# Nanobody variants against an archaeal bifunctional nuclease family protein

The nanobody covered a surface built from β-strands near the target's N-terminus and from helices and loops near its C-terminus, where hydrophobic side chains lay among acidic ones. The target was a bifunctional nuclease family protein from a Thermoproteota archaeon, possibly a single domain of it. All structures and binding outcomes here came from computation, not from experiment.

Target sequence: MSEFVKTRVAGLMALETPLGPSPVVLLEDDKERILLIVIGRAEASSIAVALEGRESEVPLSHDVFLDAMKKFGITLREARIYGIEGQRFLAKLILESSAGTREIEARPSDSIALALRAEVPITVSEDVMEQASFSKSELLGEEGAEEAE

Starting nanobody: QVQLQESGGGLVQAGESLRLSCAASGGILSTYNNGWFRQAPGKEREFVASIRRSDGSTYAMDFVKGRFTISRDNSKNTLYLQMNSLKPEDTAVYYCAARRVRLVGGRLTFNDYWGQGTQVTVSS

Folding the sequences together gives this model.
């Protein structure tokens, strides 16, 4: 099992696909590596709400889920993106209660949405970053080059 | 158009070495991140090793670290995988791959291309 690195949500962007644009969440580590994770539109909206700190009196599904966990004495400790299987990123939530530590498989999008709300780390295994990340300079350099043309 | 073609596979005995080659379209090694993947019968394709276009740094998974070395020769447009101390569990079809992300008009474009694969069989 490789080491895990801490990341932050660097942004949300659209990825061009044959079926139209799809949301992508960008996770950045302290080496300026960017992991791109294609996510659903509802999950992107939930992540955007958390990032922007938008005020809503109506709780979203991720808010309700955390509240339910809290009422049963369960604390989210960490969201981990720990592997790649085929073309899917694998994630889990690290949960703690009086029964000890438990892990639950979850989509990366939901894991990120929950971690942002709980203000806990979003981590990615070194193996995943090495397999699937891109350097930030690659993304920025290519955007600049295309604008010059 | 990205084109990738693997070669160099074959049947070897445990402990022996093979060198795989991946002939790439011109410019691929300098424009794309490149890597090797493998797929054993009945298993999902798994990552083996990669080399980054940005700085040429390499990475290999722990199950092959110290035994497999990825390298490239930009002048020949060829990616290599040197496989030493082969074990029966290394038996698989090996694929080379090229991956790139671009910002185009404020949106991301992701390209993910694969070769046809080359069979490596390691007898015990």
């Amino acid at each position: 099992m490789s080491e895990f690195v801490k990341t932050r949500v660097a942004g949300l962007m659209a990825l061009e696909t044959p079926l139209g644009p799809s949301p992508v969440v960008l996770l950045e580590d302290d080496k300026e590596r960017i992991l791109l994770i294609v996510i659903g539109r509802a999950e992107a909206s939930s992540i955007a709400v958390a990032l922007e700190g938008r005020e809503s009196e109506v709780p979203l599904s991720h808010d309700v889920f955390l509240d339910a966990m809290k009422k049963f004495g369960i604390t989210l400790r960490e969201a981990r993106i720990y592997g790649i299987e085929g073309q899917r990123f694998l994630a889990k939530l690290i949960l703690e209660s009086s029964a000890g530590t438990r892990e639950i498989e979850a989509r990366p999008s939901d894991s990120i949405a929950l971690a942002l709300r709980a203000e806990v780390p979003i981590t990615v295994s070194e193996d995943v970053m090495e397999q699937a990340s891109f350097s930030k300079s690659e993304l920025l350099g290519e955007e600049g080059a295309e604008e010059a043309e | 158009q990205v084109q990738l073609q693997e070669s160099g596979g074959g049947l070897v005995q445990a402990g022996e070495s093979l060198r795989l080659s991946c002939a790439a379209s011109g410019g691929i090694l300098s424009t794309y991140n490149n890597g090797w993947f493998r797929q054993a019968p009945g298993k999902e394709r798994e990552f083996v090793a990669s080399i980054r276009r940005s700085d040429g740094s390499t990475y290999a998974m722990d199950f092959v670290k110290g035994r497999f070395t990825i390298s490239r020769d930009n002048s020949k447009n060829t990616l290599y995988l040197q496989m030493n101390s082969l074990k029966p569990e290394d038996t698989a079809v090996y694929y080379c791959a090229a991956r790139r992300v671009r910002l185009v008009g404020g949106r991301l474009t992701f390209n993910d291309y694969w070769g046809q694969g080359t069979q490596v069989t390691v007898s015990s």

Numbering runs sequentially along each chain rather than following an antibody scheme. All mutations were in the binder. Each variant was built on and compared with the parent sequence, meaning the best design up to that point.

## 1. R100→K and G106→L

With R100→K and G106→L in CDR3, computed binding went down sharply. Binder R100 had only grazed target F134, and G106 had grazed target M13. The variant could not be placed reliably on the target. Leucine may have restricted a backbone that needed glycine's flexibility, but the mutations were not tested separately.

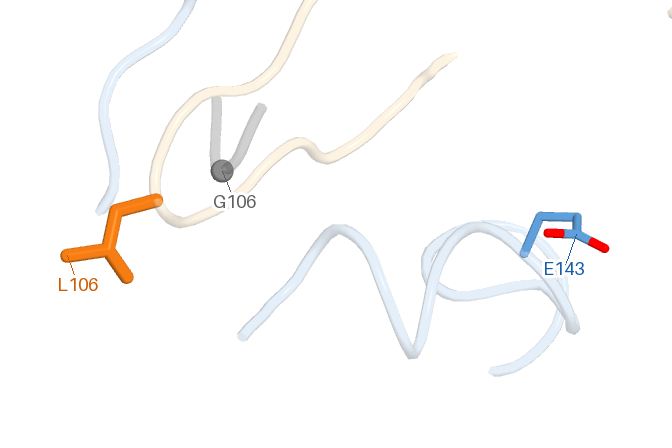
G106→L near target E143, with the old side chain in gray, the new one in orange and target residues in blue. Throughout, dashed lines are the polar contacts of just the one model drawn; only those that persist from model to model count as bonds in the text.

## 2. R52→I and G105→Y

The pair R52→I in CDR2 and G105→Y in CDR3 was predicted to bind far worse. Despite lying near the like charge of target R33, binder R52 had hydrogen-bonded to target S133 and the backbone of M129. G105 had no stable contact. No dependable complex emerged, plausibly in part because an isoleucine side chain cannot donate hydrogen bonds.

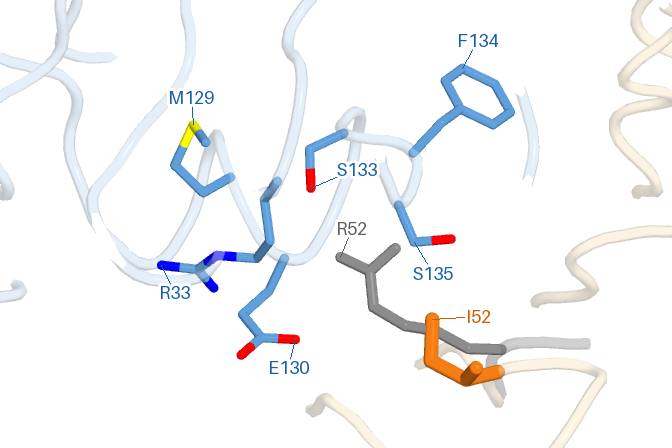
R52→I laid onto the parent's pose, with target R33, M129 and S133.

## 3. V101→K

V101→K in CDR3 was predicted to impair binding severely. The valine had packed against target F134 and L139, and the lysine variant found no convincing position. A long, charged side chain probably suited this hydrophobic spot poorly, even with glutamates nearby.

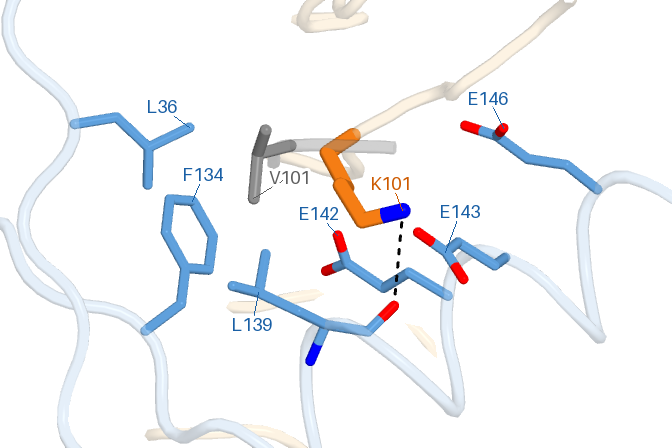
V101→K with target F134, L139, E142 and E143.

## 4. R100→K and V104→L

Predicted binding was much weaker with R100→K and V104→L. The lysine traded arginine's light touch on target F134 for packing and a salt bridge with E142. Binder position 104 stayed marginal, brushing target G144 instead of E146, while binder F110 gained packing on target L15 and L36. These apparent gains did not explain the outcome.

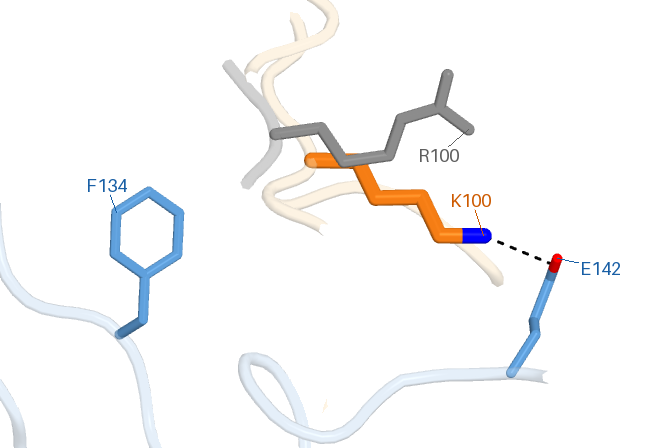
R100→K with target F134 and E142.

## 5. R99→V and V101→Y

Combining R99→V with V101→Y sent computed binding steeply down. Binder R99 had hydrogen-bonded to the backbone of target Q131, which valine's side chain cannot do, and tyrosine brought a large ring to the spot beside target F134 and L139. Either change could explain why the modelled complex became unreliable.

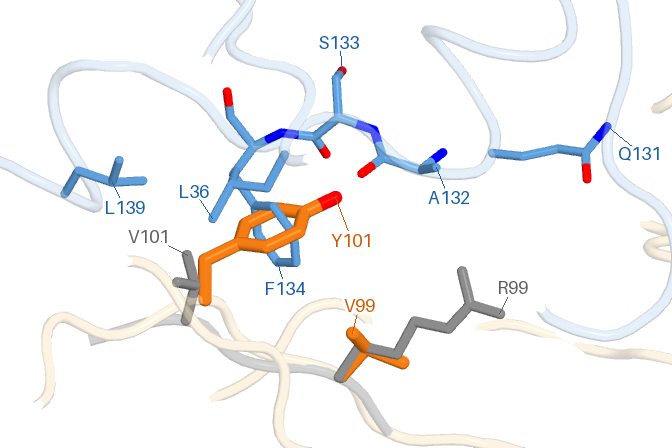
R99→V and V101→Y laid onto the parent's pose, with target Q131, F134 and L139.

## 6. F110→V

F110→V in CDR3 was predicted to improve binding. Valine packed on target F134, as phenylalanine had, while binder R107 lost its packing on target E16 and binder L108 lost target V24. The contacts did not account for the gain, although the smaller side chain may have fitted more easily. This variant became the parent sequence.

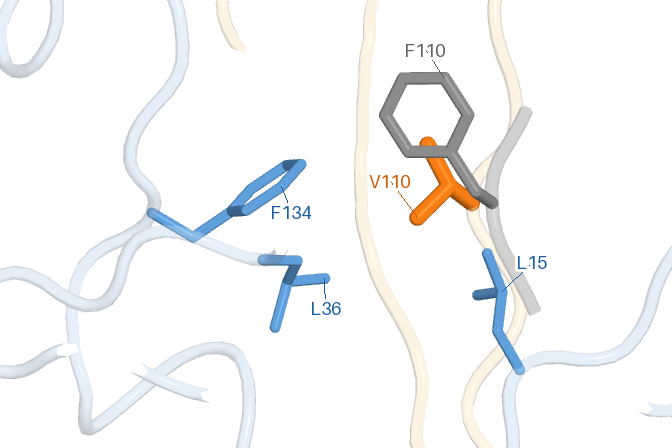
F110→V with target L15, L36 and F134.

## 7. V101→N

With V101→N, the nanobody was predicted to bind much worse. In the parent, the valine lay against target F134, E138 and L139; with asparagine, no trustworthy arrangement was found. Since the two residues are similar in size, the result suggested a need for a nonpolar surface here.

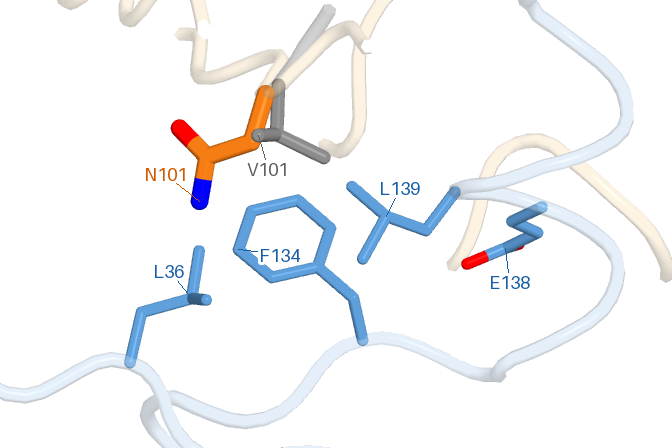
V101→N with target F134, E138 and L139.

## 8. N33→Y and R53→H

N33→Y in CDR1 and R53→H in CDR2 made predicted binding far weaker. The tyrosine retained asparagine's hydrogen bond to target E138, packed on F134 and E138, and bonded to the S135 backbone. Histidine packed on and hydrogen-bonded to E138, which arginine had only skimmed, and binder S54 engaged E138 too.

However, binder V110 lost target F134. That loss, or the removal of a positive charge near acidic residues, may have outweighed the new contacts.

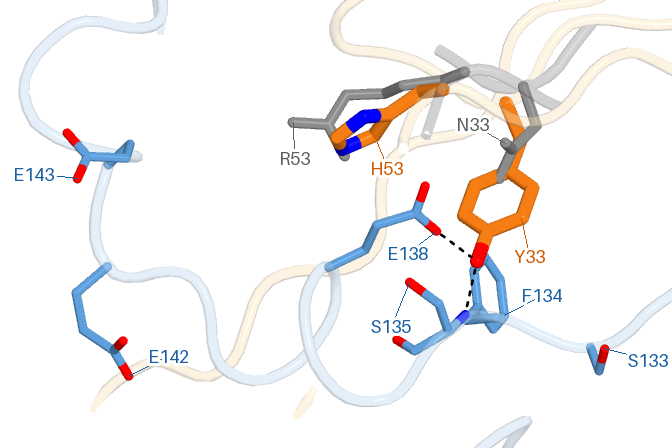
N33→Y and R53→H with target F134, S135 and E138.

## 9. R52→H and V110→S

Together, R52→H and V110→S were predicted to impair binding greatly, and the variant's position on the target was uncertain. Histidine probably lacked arginine's reach toward target M129 and S133, while serine offered little hydrophobic surface to target F134. Their separate effects were unknown.

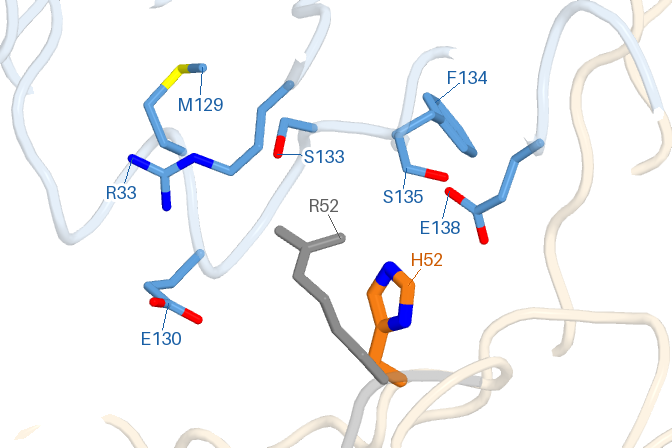
R52→H with target M129, S133 and F134.

## 10. R52→Y

Computed binding went far down with R52→Y alone. Tyrosine kept a hydrogen bond to target S133 and removed the like-charge pairing with target R33, but lost the bonds to the M129 and S133 backbone. Arginine's ability to donate to several backbone carbonyls therefore seemed to outweigh any repulsion.

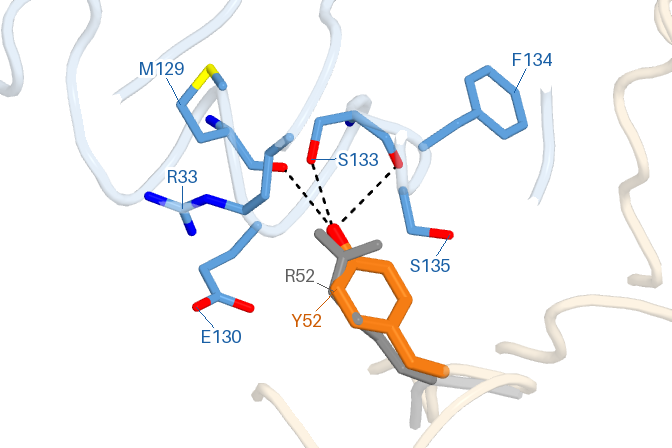
R52→Y with target R33, M129 and S133.

## 11. L108→V

For L108→V in CDR3, predicted binding was much weaker. Valine preserved the backbone hydrogen bonds to target A14 and E16 and the packing on M13, L15 and L36, but touched V24 instead of L139. The nanobody shifted, separating binder M61 from target D127 and binder V110 from target F134. Leucine's extra length probably let it bridge the target's strands and the helix bearing L139.

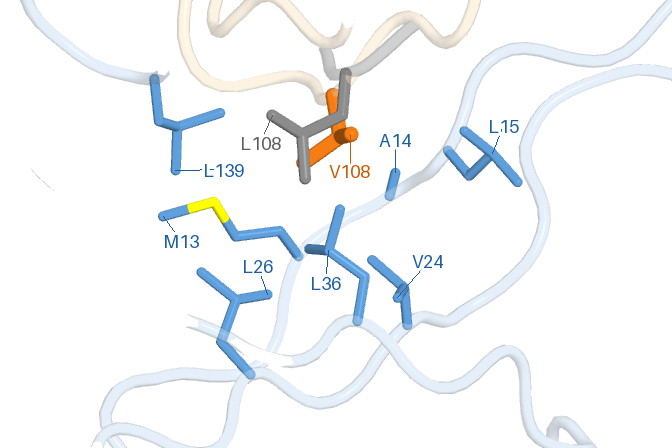
L108→V with target M13, L15, V24, L36 and L139.

## 12. R52→F and V104→Y

The variant carrying R52→F and V104→Y was predicted to bind far worse and could not be placed with confidence. Binder V104 had made no lasting contact, whereas phenylalanine could not replace the hydrogen bonds from binder R52 to target M129 and S133. This agreed with variant 10, though the tyrosine may also have contributed.

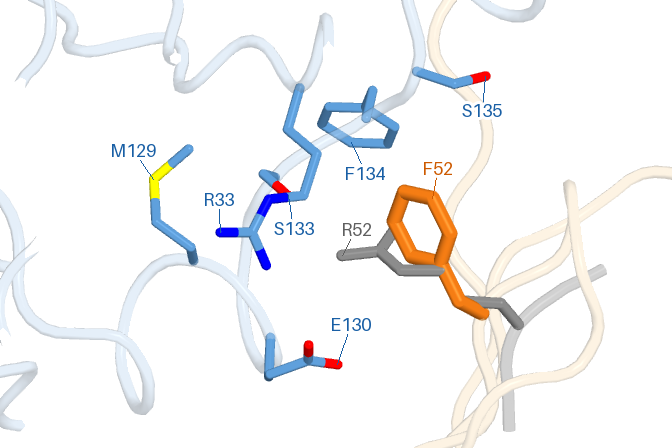
R52→F with target R33, M129 and S133.

## 13. V101→H

Computed binding went down with V101→H. Histidine kept valine's contact with target F134 but lost E138 and L139, and the nanobody moved. Binder R99 and V110 both left F134, binder M61 switched from target D127 to Q131, and binder R107 gained packing on target A14 and E16. The polar ring apparently could not sit where the compact valine had.

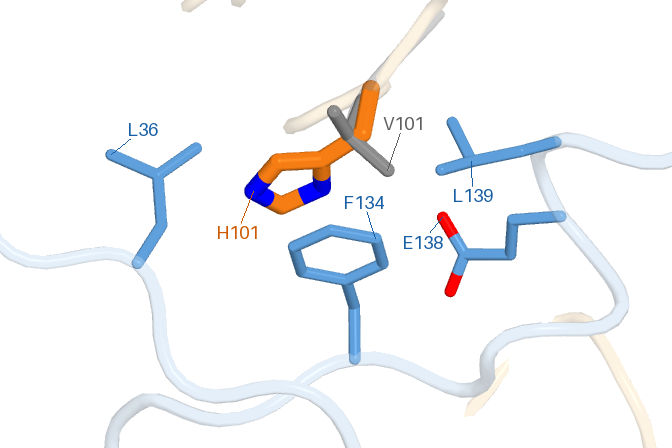
V101→H with target F134, E138 and L139.

## 14. T31→S and S54→D

Predicted binding was stronger with T31→S in CDR1 and S54→D in CDR2. Binder position 31 made no stable contact before or after. S54 had only brushed target S135, whereas aspartate hydrogen-bonded to S135 and S137, despite the nearby negative charge of E138. Binder R53 also gained packing on target E138, and binder R107 on target A14.

Serine hydroxyls are good partners for a carboxylate, which offered a plausible explanation, although neither mutation was tested alone. Both entered the parent sequence.

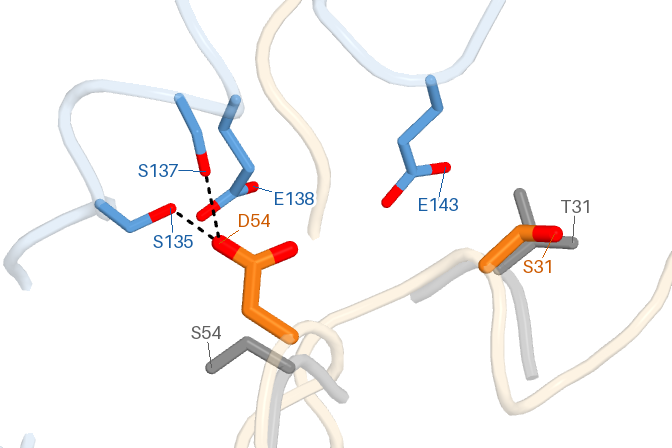
T31→S and S54→D with target S135, S137 and E138.

## 15. L103→I and L108→P

L103→I and L108→P, both in CDR3, were predicted to impair binding heavily, leaving no credible complex. Binder L103 had rested on target M13. Proline lacks both leucine's reach and a backbone NH, so it may have disrupted the packing of position 108 as well as its backbone pairing with target A14 and E16. The isoleucine's share was unresolved.

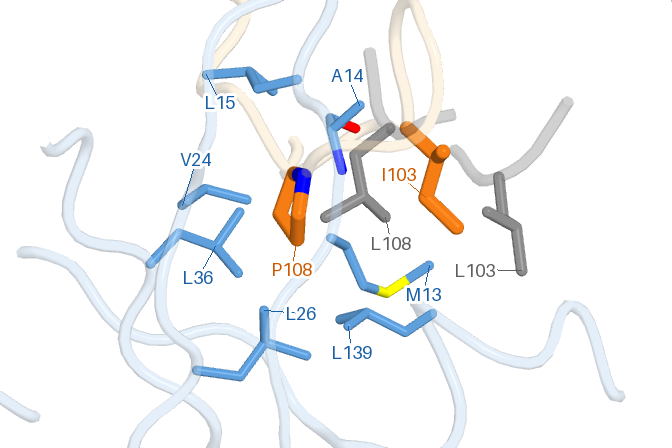
L103→I and L108→P laid onto the parent's pose, with target M13, A14, L15, L36 and L139.

## 16. R107→G

R107→G in CDR3 brought computed binding down markedly. Arginine had packed on target A14 and P21 and formed a salt bridge with E16; glycine made only faint contact with A14. Binder M61 also lost target D127. New packing of binder V110 on target L15 did not compensate, nor did relief of the like-charge pairings of binder E44 with target E85 and binder D54 with target E138. Removing the side chain probably uncovered the target strand and loosened the loop.

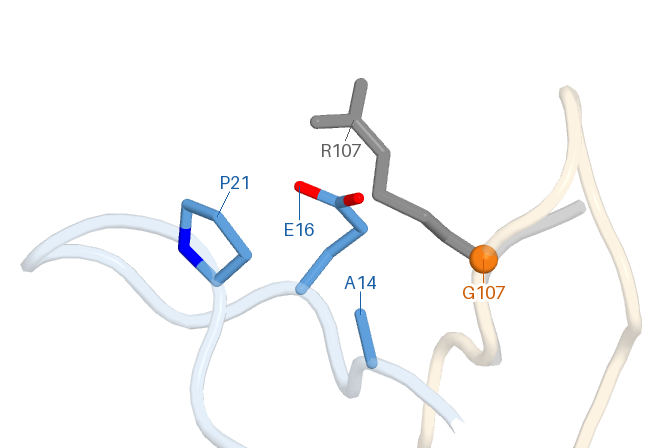
R107→G with target A14, E16 and P21.

## 17. L103→K and R107→I

With L103→K and R107→I, the nanobody was predicted to bind better. Lysine packed on target M13 as leucine had. Isoleucine gave up the salt bridge to target E16 and the contact with P21, but packed along A14, L15 and E16.

The salt bridge was thus dispensable in this pairing. A β-branched side chain may have suited the strand-like backbone, and lysine may have suited the acidic surroundings, but neither effect was isolated. Both mutations were kept.

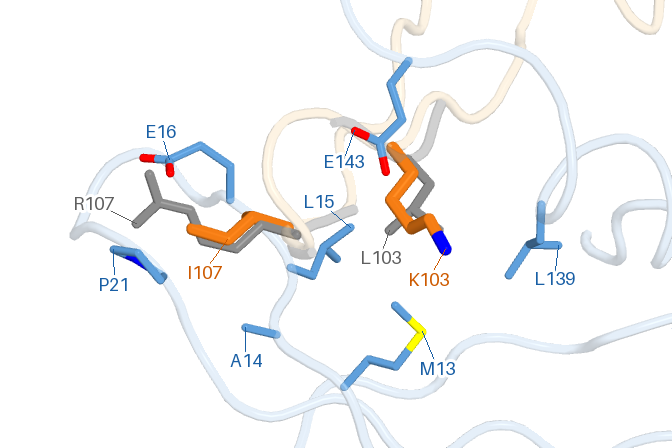
L103→K and R107→I with target M13, A14, L15 and E16.

## The resulting design

Variant 17 was the best overall, carrying T31→S, S54→D, L103→K, R107→I and F110→V. Its predicted binding was far stronger than that of the starting nanobody, and its interface was modelled with confidence.

Final sequence: QVQLQESGGGLVQAGESLRLSCAASGGILSSYNNGWFRQAPGKEREFVASIRRDDGSTYAMDFVKGRFTISRDNSKNTLYLQMNSLKPEDTAVYYCAARRVRKVGGILTVNDYWGQGTQVTVSS

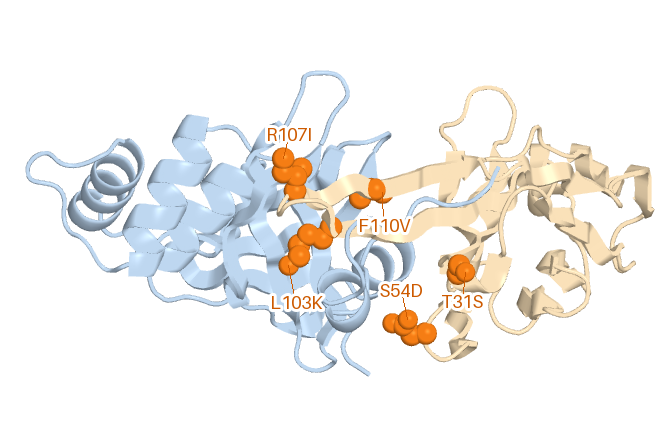
The final complex, with the target in pale blue, the binder in pale orange and side chains that differ from the start as orange spheres.

## What the predictions favored

On the hydrophobic surface, the predictions favored well-fitted aliphatic side chains: valine at binder position 101 against target F134 and L139, valine at 110 against F134, and leucine at 108 spanning target M13, L15, L36 and L139. Position 108 also paired its backbone with target A14 and E16. Next to it, position 107 appeared to need a side chain covering that strand, with isoleucine preferred when accompanied by K103.

Among polar contacts, they favored arginine at binder position 52, donating to the target backbone at S133, and aspartate at 54, introduced alongside S31, facing target S135 and S137. Binder Y59 and F47 lay against the target helix bearing D127, E130 and Q131 but were never varied.

The changes to avoid were polar or bulky residues at binder position 101, a shorter side chain at 108, glycine at 107 and replacement of R52. Extra contacts alone did not ensure stronger predicted binding, and every variant that lost the packing of binder V110 on target F134 fared worse.